The target is a bacterial FAS1-like dehydratase domain-containing protein.

Target sequence: MEEQRRQTGTHDLLNAEIGHEMDPVDMVITEEMAERHAWANDDYNPWYLENSPFSGRIISPTFLAYDTDIMLWNYFAIPKGFGVWAKQEFEFINALKVGKRIRITGRISDKNHKRGRDHISFEFLVIDEDGREVVRMRMTQAFPLIPRMEKESEQL

Starting minibinder: MRITLRIEGDERGRVVDVEAESPDPVESVEIVSQEVVELDGRRVLALRVRVRISDKEFNFSMLFNLFN

Backbone model:
């Protein structure tokens, strides 16, 4: 491992094939995460901060859209400020409890070109430490047709 | 109950549509708020959605990175 952390992804997004799997991300759902997301959304529902019908504090799995976007940018070589979300889908399966460890897996699920932009779609699955599926997410991002630095990366 | 939530944005990342599906009929879908906030030096869209299904109310909160 490099002596300093690399902050950009190294994989070529625009030439990656449908079905390409990203490296998984493991994380723990912390109380700080729940509080920060509540603050950012101005949503202080007691279920997030105190207790819920699901025995304990929960976090909406929709908060993980932020983490999947970071996962994407950390895996692929995408310039900062490149691309914009176009579509997001959530399929909610099980509650996400604060304190649980989760694993997020993701893959490219579709690619198409329209209106001068590349639309790339991703599917993510979140599984908790007990092996339960929490949420499936589908995200589409639209990228402008600015030429990538692919030509120089090809010589690595 | 398995709920599916679909959100679409325009070319600037503003939410223009929200739809919900479930085994029971969806009675309403409402965008409660959408605000641009700054988190960790990044601009994010903070979205709150309310969905009513079979006399139950579901509140969803989410953050979308507008640019990375």
């Amino acid at each position: 491992m490099e002596e300093q952390r690399r902050q950009t992804g190294t994989h070529d997004l625009l030439n990656a094939e449908i079905g390409h799997e990203m490296d998984p991300v493991d994380m723990v759902i912390t109380e700080e995460m729940a509080e920060r997301h509540a603050w950012a959304n101005d949503d202080y529902n007691p279920w997030y901060l105190e207790n819920s019908p699901f025995s304990g504090r929960i976090i909406s799995p929709t908060f993980l859209a932020y983490d999947t976007d970071i996962m994407l940018w950390n895996y692929f070589a995408i310039p900062k400020g490149f691309g914009v979300w176009a579509k997001q889908e959530f399929e909610f399966i099980n509650a996400l409890k604060v304190g649980k460890r989760i694993r997020i897996t993701g893959r490219i699920s579709d690619k198409n070109h329209k209106r001068g932009r590349d639309h790339i779609s991703f599917e993510f699955l979140v599984i908790d430490e007990d092996g339960r599926e929490v949420v499936r997410m589908r995200m589409t991002q639209a990228f402008p047709l600015i030429p990538r630095m692919e030509k120089e990366s090809e010589q690595l | 109950m398995r709920i599916t939530l679909r959100i679409e944005g325009d070319e600037r990342g503003r939410v223009v549509d929200v739809e919900a599906e479930s085994p029971d009929p969806v009675e309403s879908v409402e965008i409660v708020s959408q605000e641009v906030v700054e988190l960790d030096g990044r601009r994010v869209l903070a979205l709150r959605v309310r969905v009513r299904i079979s006399d139950k109310e579901f509140n969803f909160s989410m953050l979308f990175n507008l640019f990375n």

All structures and outcomes here are computed, with changes in binding judged by a model's score for the interface and never measured at the bench.

## Mutant 1: N65I

N65I is a clear predicted gain over the starting design. In the binder's fifth strand, N65 lies against the target's helical residues Y66 and D69 and hydrogen-bonds to D69. Isoleucine keeps both neighbours, bonds to D69 through its backbone, and also reaches the target's I70 and W73. This patch is largely nonpolar, so a branched hydrocarbon probably suits it better than an amide. The mutant becomes the working design.

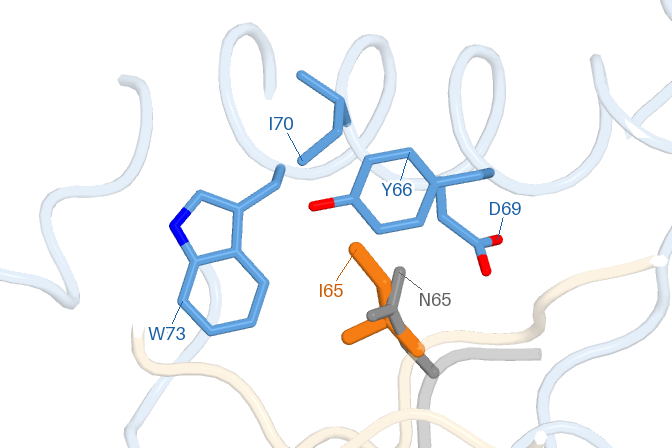
N65I beside target Y66, D69, I70 and W73, with the old side chain gray, the new one orange and target residues blue, as in all the close-ups. Throughout, dashed lines are the polar contacts of just the one model drawn; only those that persist from model to model count as bonds in the text.

## Mutant 2: D40E

D40E scores level with the working design. The binder's loop residue D40 hydrogen-bonds to target Y66. The longer glutamate keeps that bond, rests against the ring and forms a salt bridge with target R36. Exposed ion pairs often barely repay the cost of shedding water, which may be the case here. D40 stays.

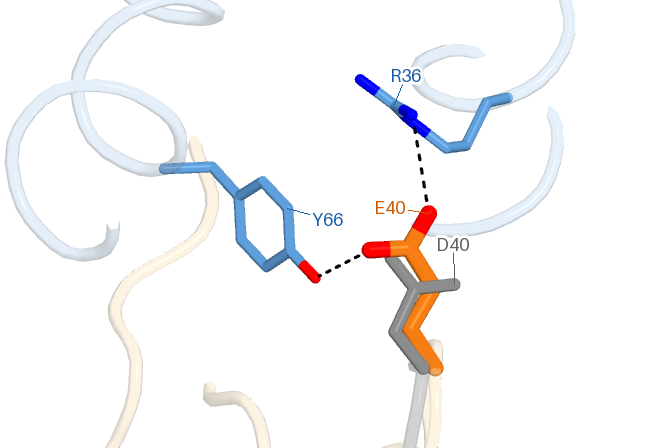
D40E with target R36 and Y66.

## Mutant 3: E8R, R48A, F67Y

Together, E8R, R48A and F67Y give a large predicted loss. In the binder's first strand, position 8 still touches target K87, but now sets a positive charge beside it. In the fourth strand, alanine gives up R48's contacts with target N41 and D43 and its hydrogen bond to the D42 backbone. At loop position 67, tyrosine holds on to target W73 and G83 but loses D69, I78 and Q141. Any of these could matter, and this mutant cannot separate them. None is kept.

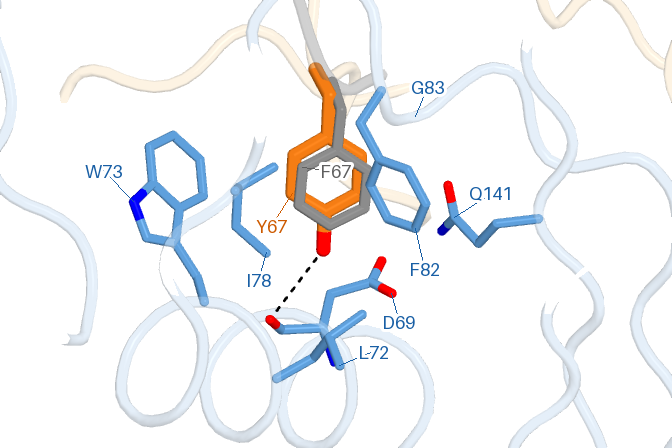
F67Y among target D69, L72, W73, I78, F82, G83 and Q141.

## Mutant 4: R42K

With R42K, predicted binding is essentially unchanged. Arginine and lysine at this position in the binder's fourth strand both lie against target I70. The contact probably uses the hydrocarbon stem that the two share, so the type of charged tip matters little. The working design keeps R42.

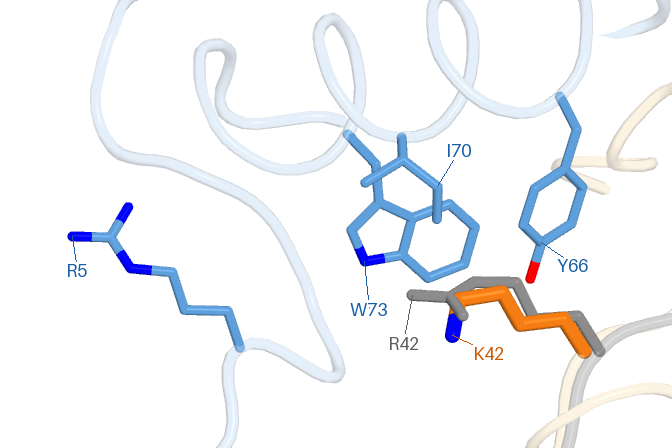
R42K near target R5, Y66, I70 and W73.

## Mutant 5: I3R, G9A, S61A

The mutant carrying I3R, G9A and S61A is plainly superior by the score. Positions 3 and 9 lie in the binder's first strand, which pairs with a target strand, and their backbone hydrogen bonds to target F92 and A86 survive. R3 still lies against F92, extends to target W47 and hydrogen-bonds to the backbone of target P46. The new methyl of A9 meets target W85 and A86.

In the fifth strand, S61A trades a contact with target N41 and a hydrogen bond to D43 for packing against W39 and F63, keeping its backbone bond to target T62. Closer packing against aromatic rings is a plausible source of the gain, though no single edit can be credited. All three enter the working design.

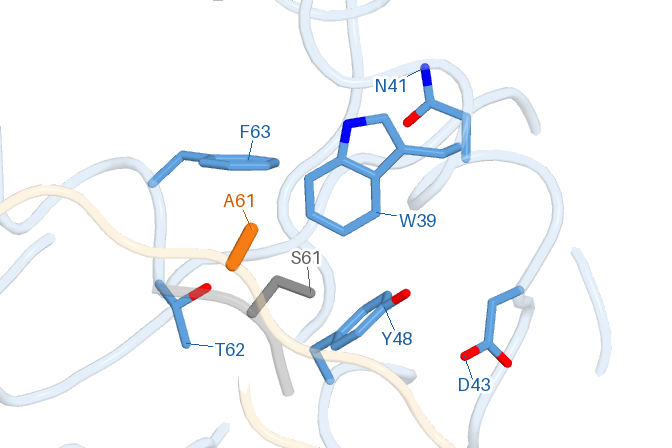
S61A with target W39, N41, D43, Y48, T62 and F63.

## Mutant 6: R2K

R2K brings neither a predicted gain nor a loss. Near the binder's N-terminus, R2 forms salt bridges with target E89 and E91 but also sits close to the like-charged target R138. Lysine merely touches E91. Losing attraction and repulsion together may cancel out, or these charges may contribute little. R2 remains.

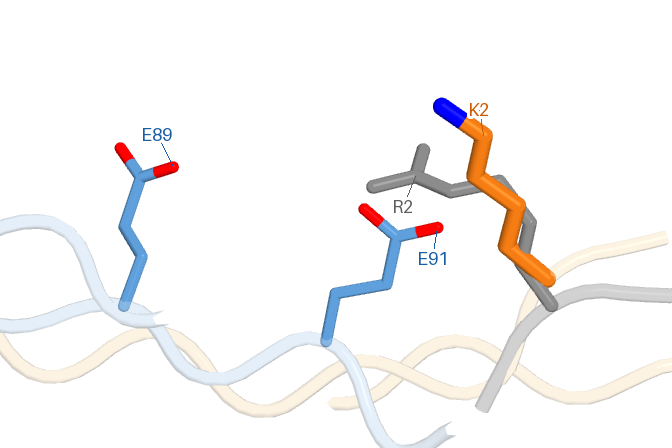
R2K with target E89 and E91.

## Mutant 7: V44A

The score is indifferent to V44A. Valine in the binder's fourth strand only grazes target Y66, and alanine makes no lasting contact with the target. There seems to be little here to lose, and the edit is not adopted.

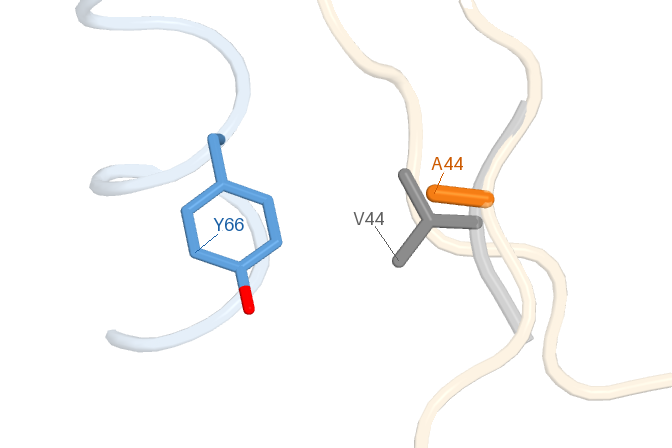
V44A near target Y66.

## Mutant 8: E8K, R48K, A61R

Combining E8K, R48K and A61R is expected to give a binder of about the same strength. K8 settles against target K87, which E8 only brushes. The binder's R48 by now has just a marginal contact with target W39, and lysine has no steady partner. R61 leaves target W39 and F63 for packing and hydrogen bonds with A40 and N41, while its backbone bond to T62 persists. Polar contacts may be replacing nonpolar ones at even value. The working design stands.

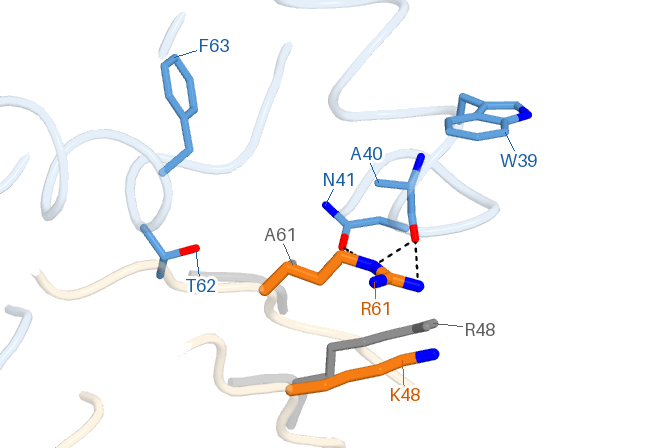
A61R and R48K with target W39, A40, N41, T62 and F63.

## Mutant 9: F67Y

On its own, F67Y is neutral by the score. The binder's F67 nestles among target L72, W73, I78 and F82. Tyrosine keeps all but L72, adds target Q141 and hydrogen-bonds to the backbone of target D69, so the site appears to accept either ring. This points toward E8R, R48A or the combination as the cause of mutant 3's loss, although the working design has changed since then. F67 is retained.

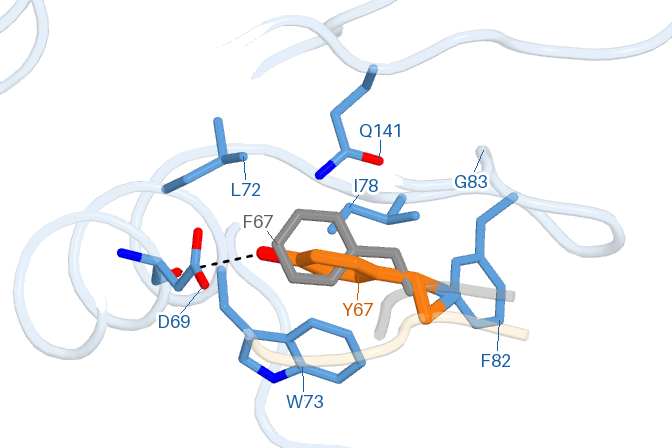
F67Y surrounded by target D69, L72, W73, I78, F82, G83 and Q141.

## Mutant 10: F60Y

F60Y leaves the prediction where it was. In the binder's fifth strand, F60 touches target W47, Y48, T62 and F92, whereas tyrosine touches only T62 and F92. The binder's R3 and V51 also lose W47, while its R2 gains target I93 and its A61 backbone bonds to target N41. The interface seems to accommodate the hydroxyl by rearranging, with no net benefit. F60 stays.

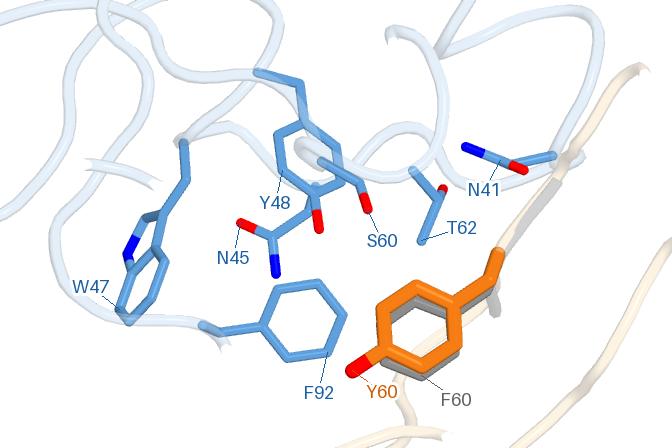
F60Y with target N41, N45, W47, Y48, S60, T62 and F92.

## Mutant 11: E8P, F58W, L63Y

No appreciable change is predicted for E8P, F58W and L63Y together. Proline, like the glutamate it replaces, hardly meets target A86 and K87. In the binder's fifth strand, W58 keeps target W47 but loses N45 and P46. The binder's Y63 preserves both packing and backbone bonding with target Y66 and spreads onto target A40 and F63. The larger rings apparently fit, but redistribute contact more than they add it. These edits are set aside.

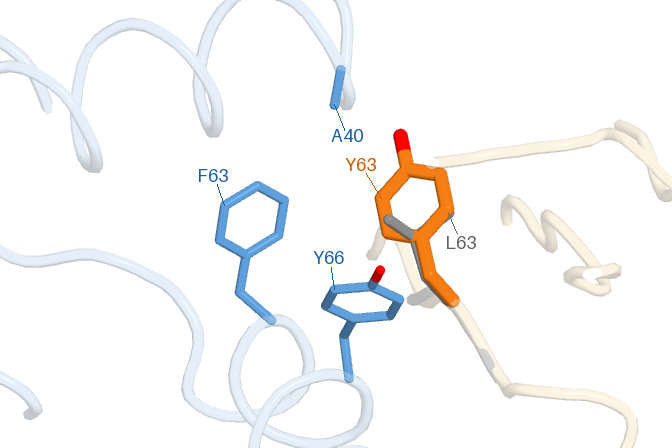
L63Y against target A40, F63 and Y66.

## Mutant 12: A20K, R48I, M62K

A20K, R48I and M62K yield a mutant that is far inferior by the score. In the binder's second strand, A20 rests on target W47, while lysine loses that ring and only skims F92. Position 48 swaps a faint contact with target W39 for one with N41. The binder's M62 sits against target T62 and F90, and lysine abandons both for N41.

Two nonpolar contacts thus give way to charged side chains, which are costly to bury, and that is a reasonable suspect. However, this mutant also shares with mutant 3 the loss of a positive charge at position 48, so the cause remains open. The working design is unchanged.

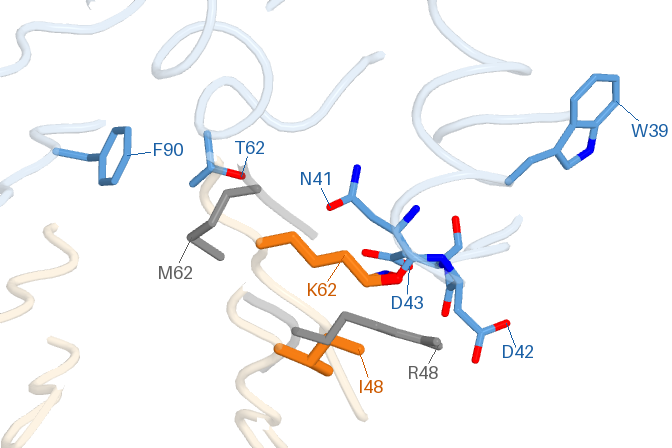
M62K and R48I with target W39, N41, D42, D43, T62 and F90.

## Mutant 13: T4V, A20V, A61G

The trio T4V, A20V and A61G is expected to bind about as well as the working design. In the binder's first strand, V4 adds target E89 to threonine's contact with E91. V20 stays on target W47. G61 loses the packing against target W39 and F63 but retains the backbone bond to T62. Unless the valines compensate, the methyl at position 61 is dispensable. None of the three is carried forward.

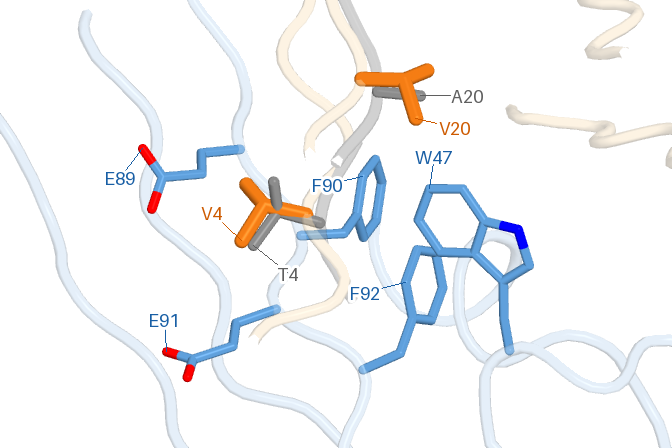
T4V and A20V with target W47, E89, F90, E91 and F92.

## Mutant 14: M62F

M62F makes no real difference to the score. Phenylalanine takes over methionine's contacts with target T62 and F90, while the binder's L5 loses its packing on F90. Unlike the lysine in mutant 12, the ring stays on this patch, consistent with a preference for nonpolar side chains without a reward for extra bulk. M62 is kept.

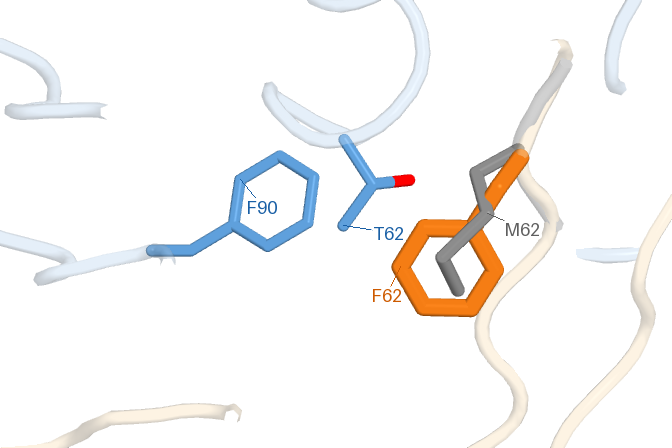
M62F against target T62 and F90.

## Mutant 15: E57L

For E57L the prediction is flat. E57, in the binder's fifth strand, has no stable contact with the target. Leucine gains a hydrogen bond to target N45, but through its backbone, so the side chain probably has little part in the interface. The working design keeps E57.

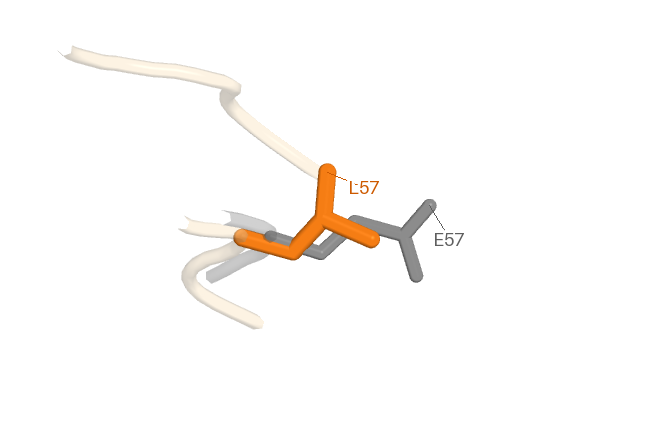
E57L, with no target residue close enough to be drawn.

## Mutant 16: R42V

R42V is neither superior nor inferior by the score. The binder's R42 lies along target I70 and R6, bringing two positive charges close together. Valine removes that pairing and touches target W73 instead, while the binder's L39 slips off target Y66. With arginine, lysine and valine all comparable, position 42 looks permissive. The edit is dropped.

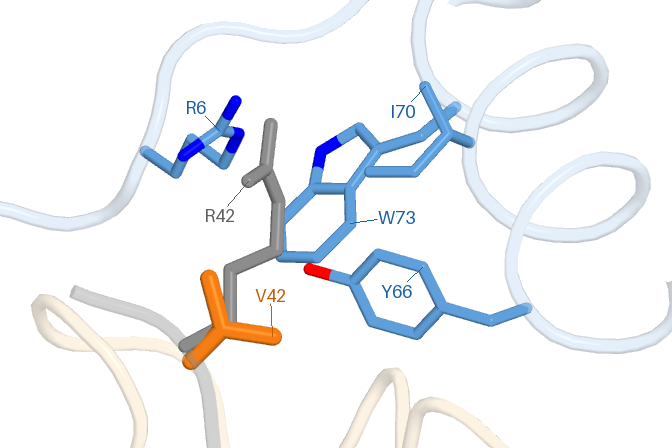
R42V near target R6, Y66, I70 and W73.

## Mutant 17: E8K, E11D, L45M

Predicted binding holds steady with E8K, E11D and L45M. Position 8 remains on the fringe of target A86 and K87, and the binder's loop position 11 on the fringe of target V84 and R117. In the fourth strand, methionine loses L45's contact with target W85. Other binder residues also cover that ring, which may explain the tolerance. The working design does not change.

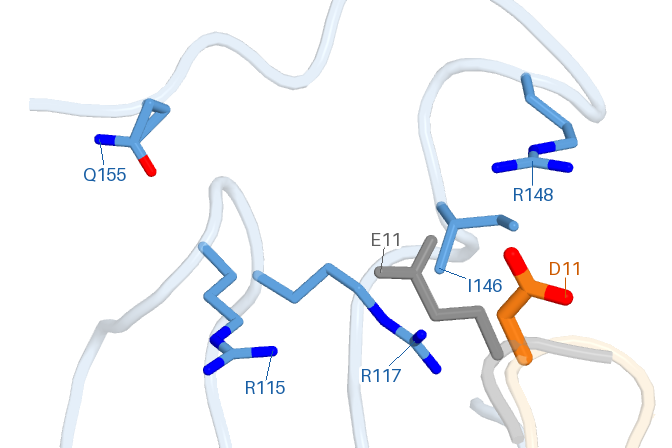
E11D with target R115, R117, I146, R148 and Q155.

## Mutant 18: G13H

G13H is expected to be no stronger or weaker a binder. Glycine in this binder loop scarcely reaches target V84 and W85. Histidine packs against both and hydrogen-bonds to the W85 backbone, and the binder's E11 gains a salt bridge with target R117. Meanwhile, the binder's A9 loses its packing on target A86 and its R2 loses the bridge to target E89. The contacts do not show why the additions bring no net gain. G13 stays.

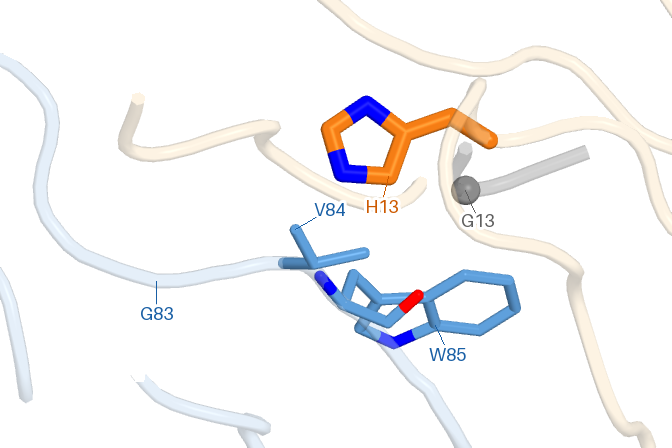
G13H beside target G83, V84 and W85.

## The best design overall

The best design is mutant 5, which carries I3R, G9A, S61A and N65I. It represents a large predicted gain over the start, and its interface is modelled with confidence.

Final sequence: MRRTLRIEADERGRVVDVEAESPDPVESVEIVSQEVVELDGRRVLALRVRVRISDKEFNFAMLFILFN

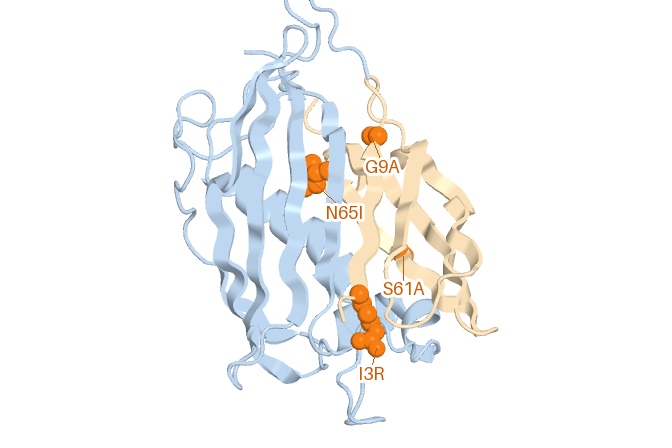
The final complex, with the target pale blue, the binder pale orange and the side chains that differ from the start as orange spheres.

## What the target wants

The predictions favor a binder that pairs with the target's exposed strand and covers the aromatic surface beside it. Binder positions 3, 5, 7 and 9 make backbone hydrogen bonds to target F92, F90, Q88 and A86. Nonpolar L5, I7 and A9 cover target F92, F90 and W85, while the long R3 reaches W47. Arginine at 3 and alanines at 9 and 61 are supported only as a group, and position 61 also accepts arginine or glycine in combination with other edits.

The binder's fifth strand and tail supply most of the remaining packing. The best-supported choice is a branched hydrophobic residue at 65, facing target Y66, I70 and W73, since N65I is the only edit to give a predicted gain alone. The models accommodate aromatic rings at 58 and 60 near target W47 and F92, methionine or phenylalanine at 62 against F90, leucine or tyrosine at 63 against Y66, and phenylalanine or tyrosine at 67 beside W73, I78 and F82. The binder's F64, which touches target W85, is untested.

The predictions argue against putting lysine at nonpolar positions 20 and 62, and for keeping a basic residue at 48, though both cautions rest on combined edits. Enlarging rings that already fit, or adjusting peripheral charges at binder positions 2, 40, 42 and 57, brings no predicted benefit.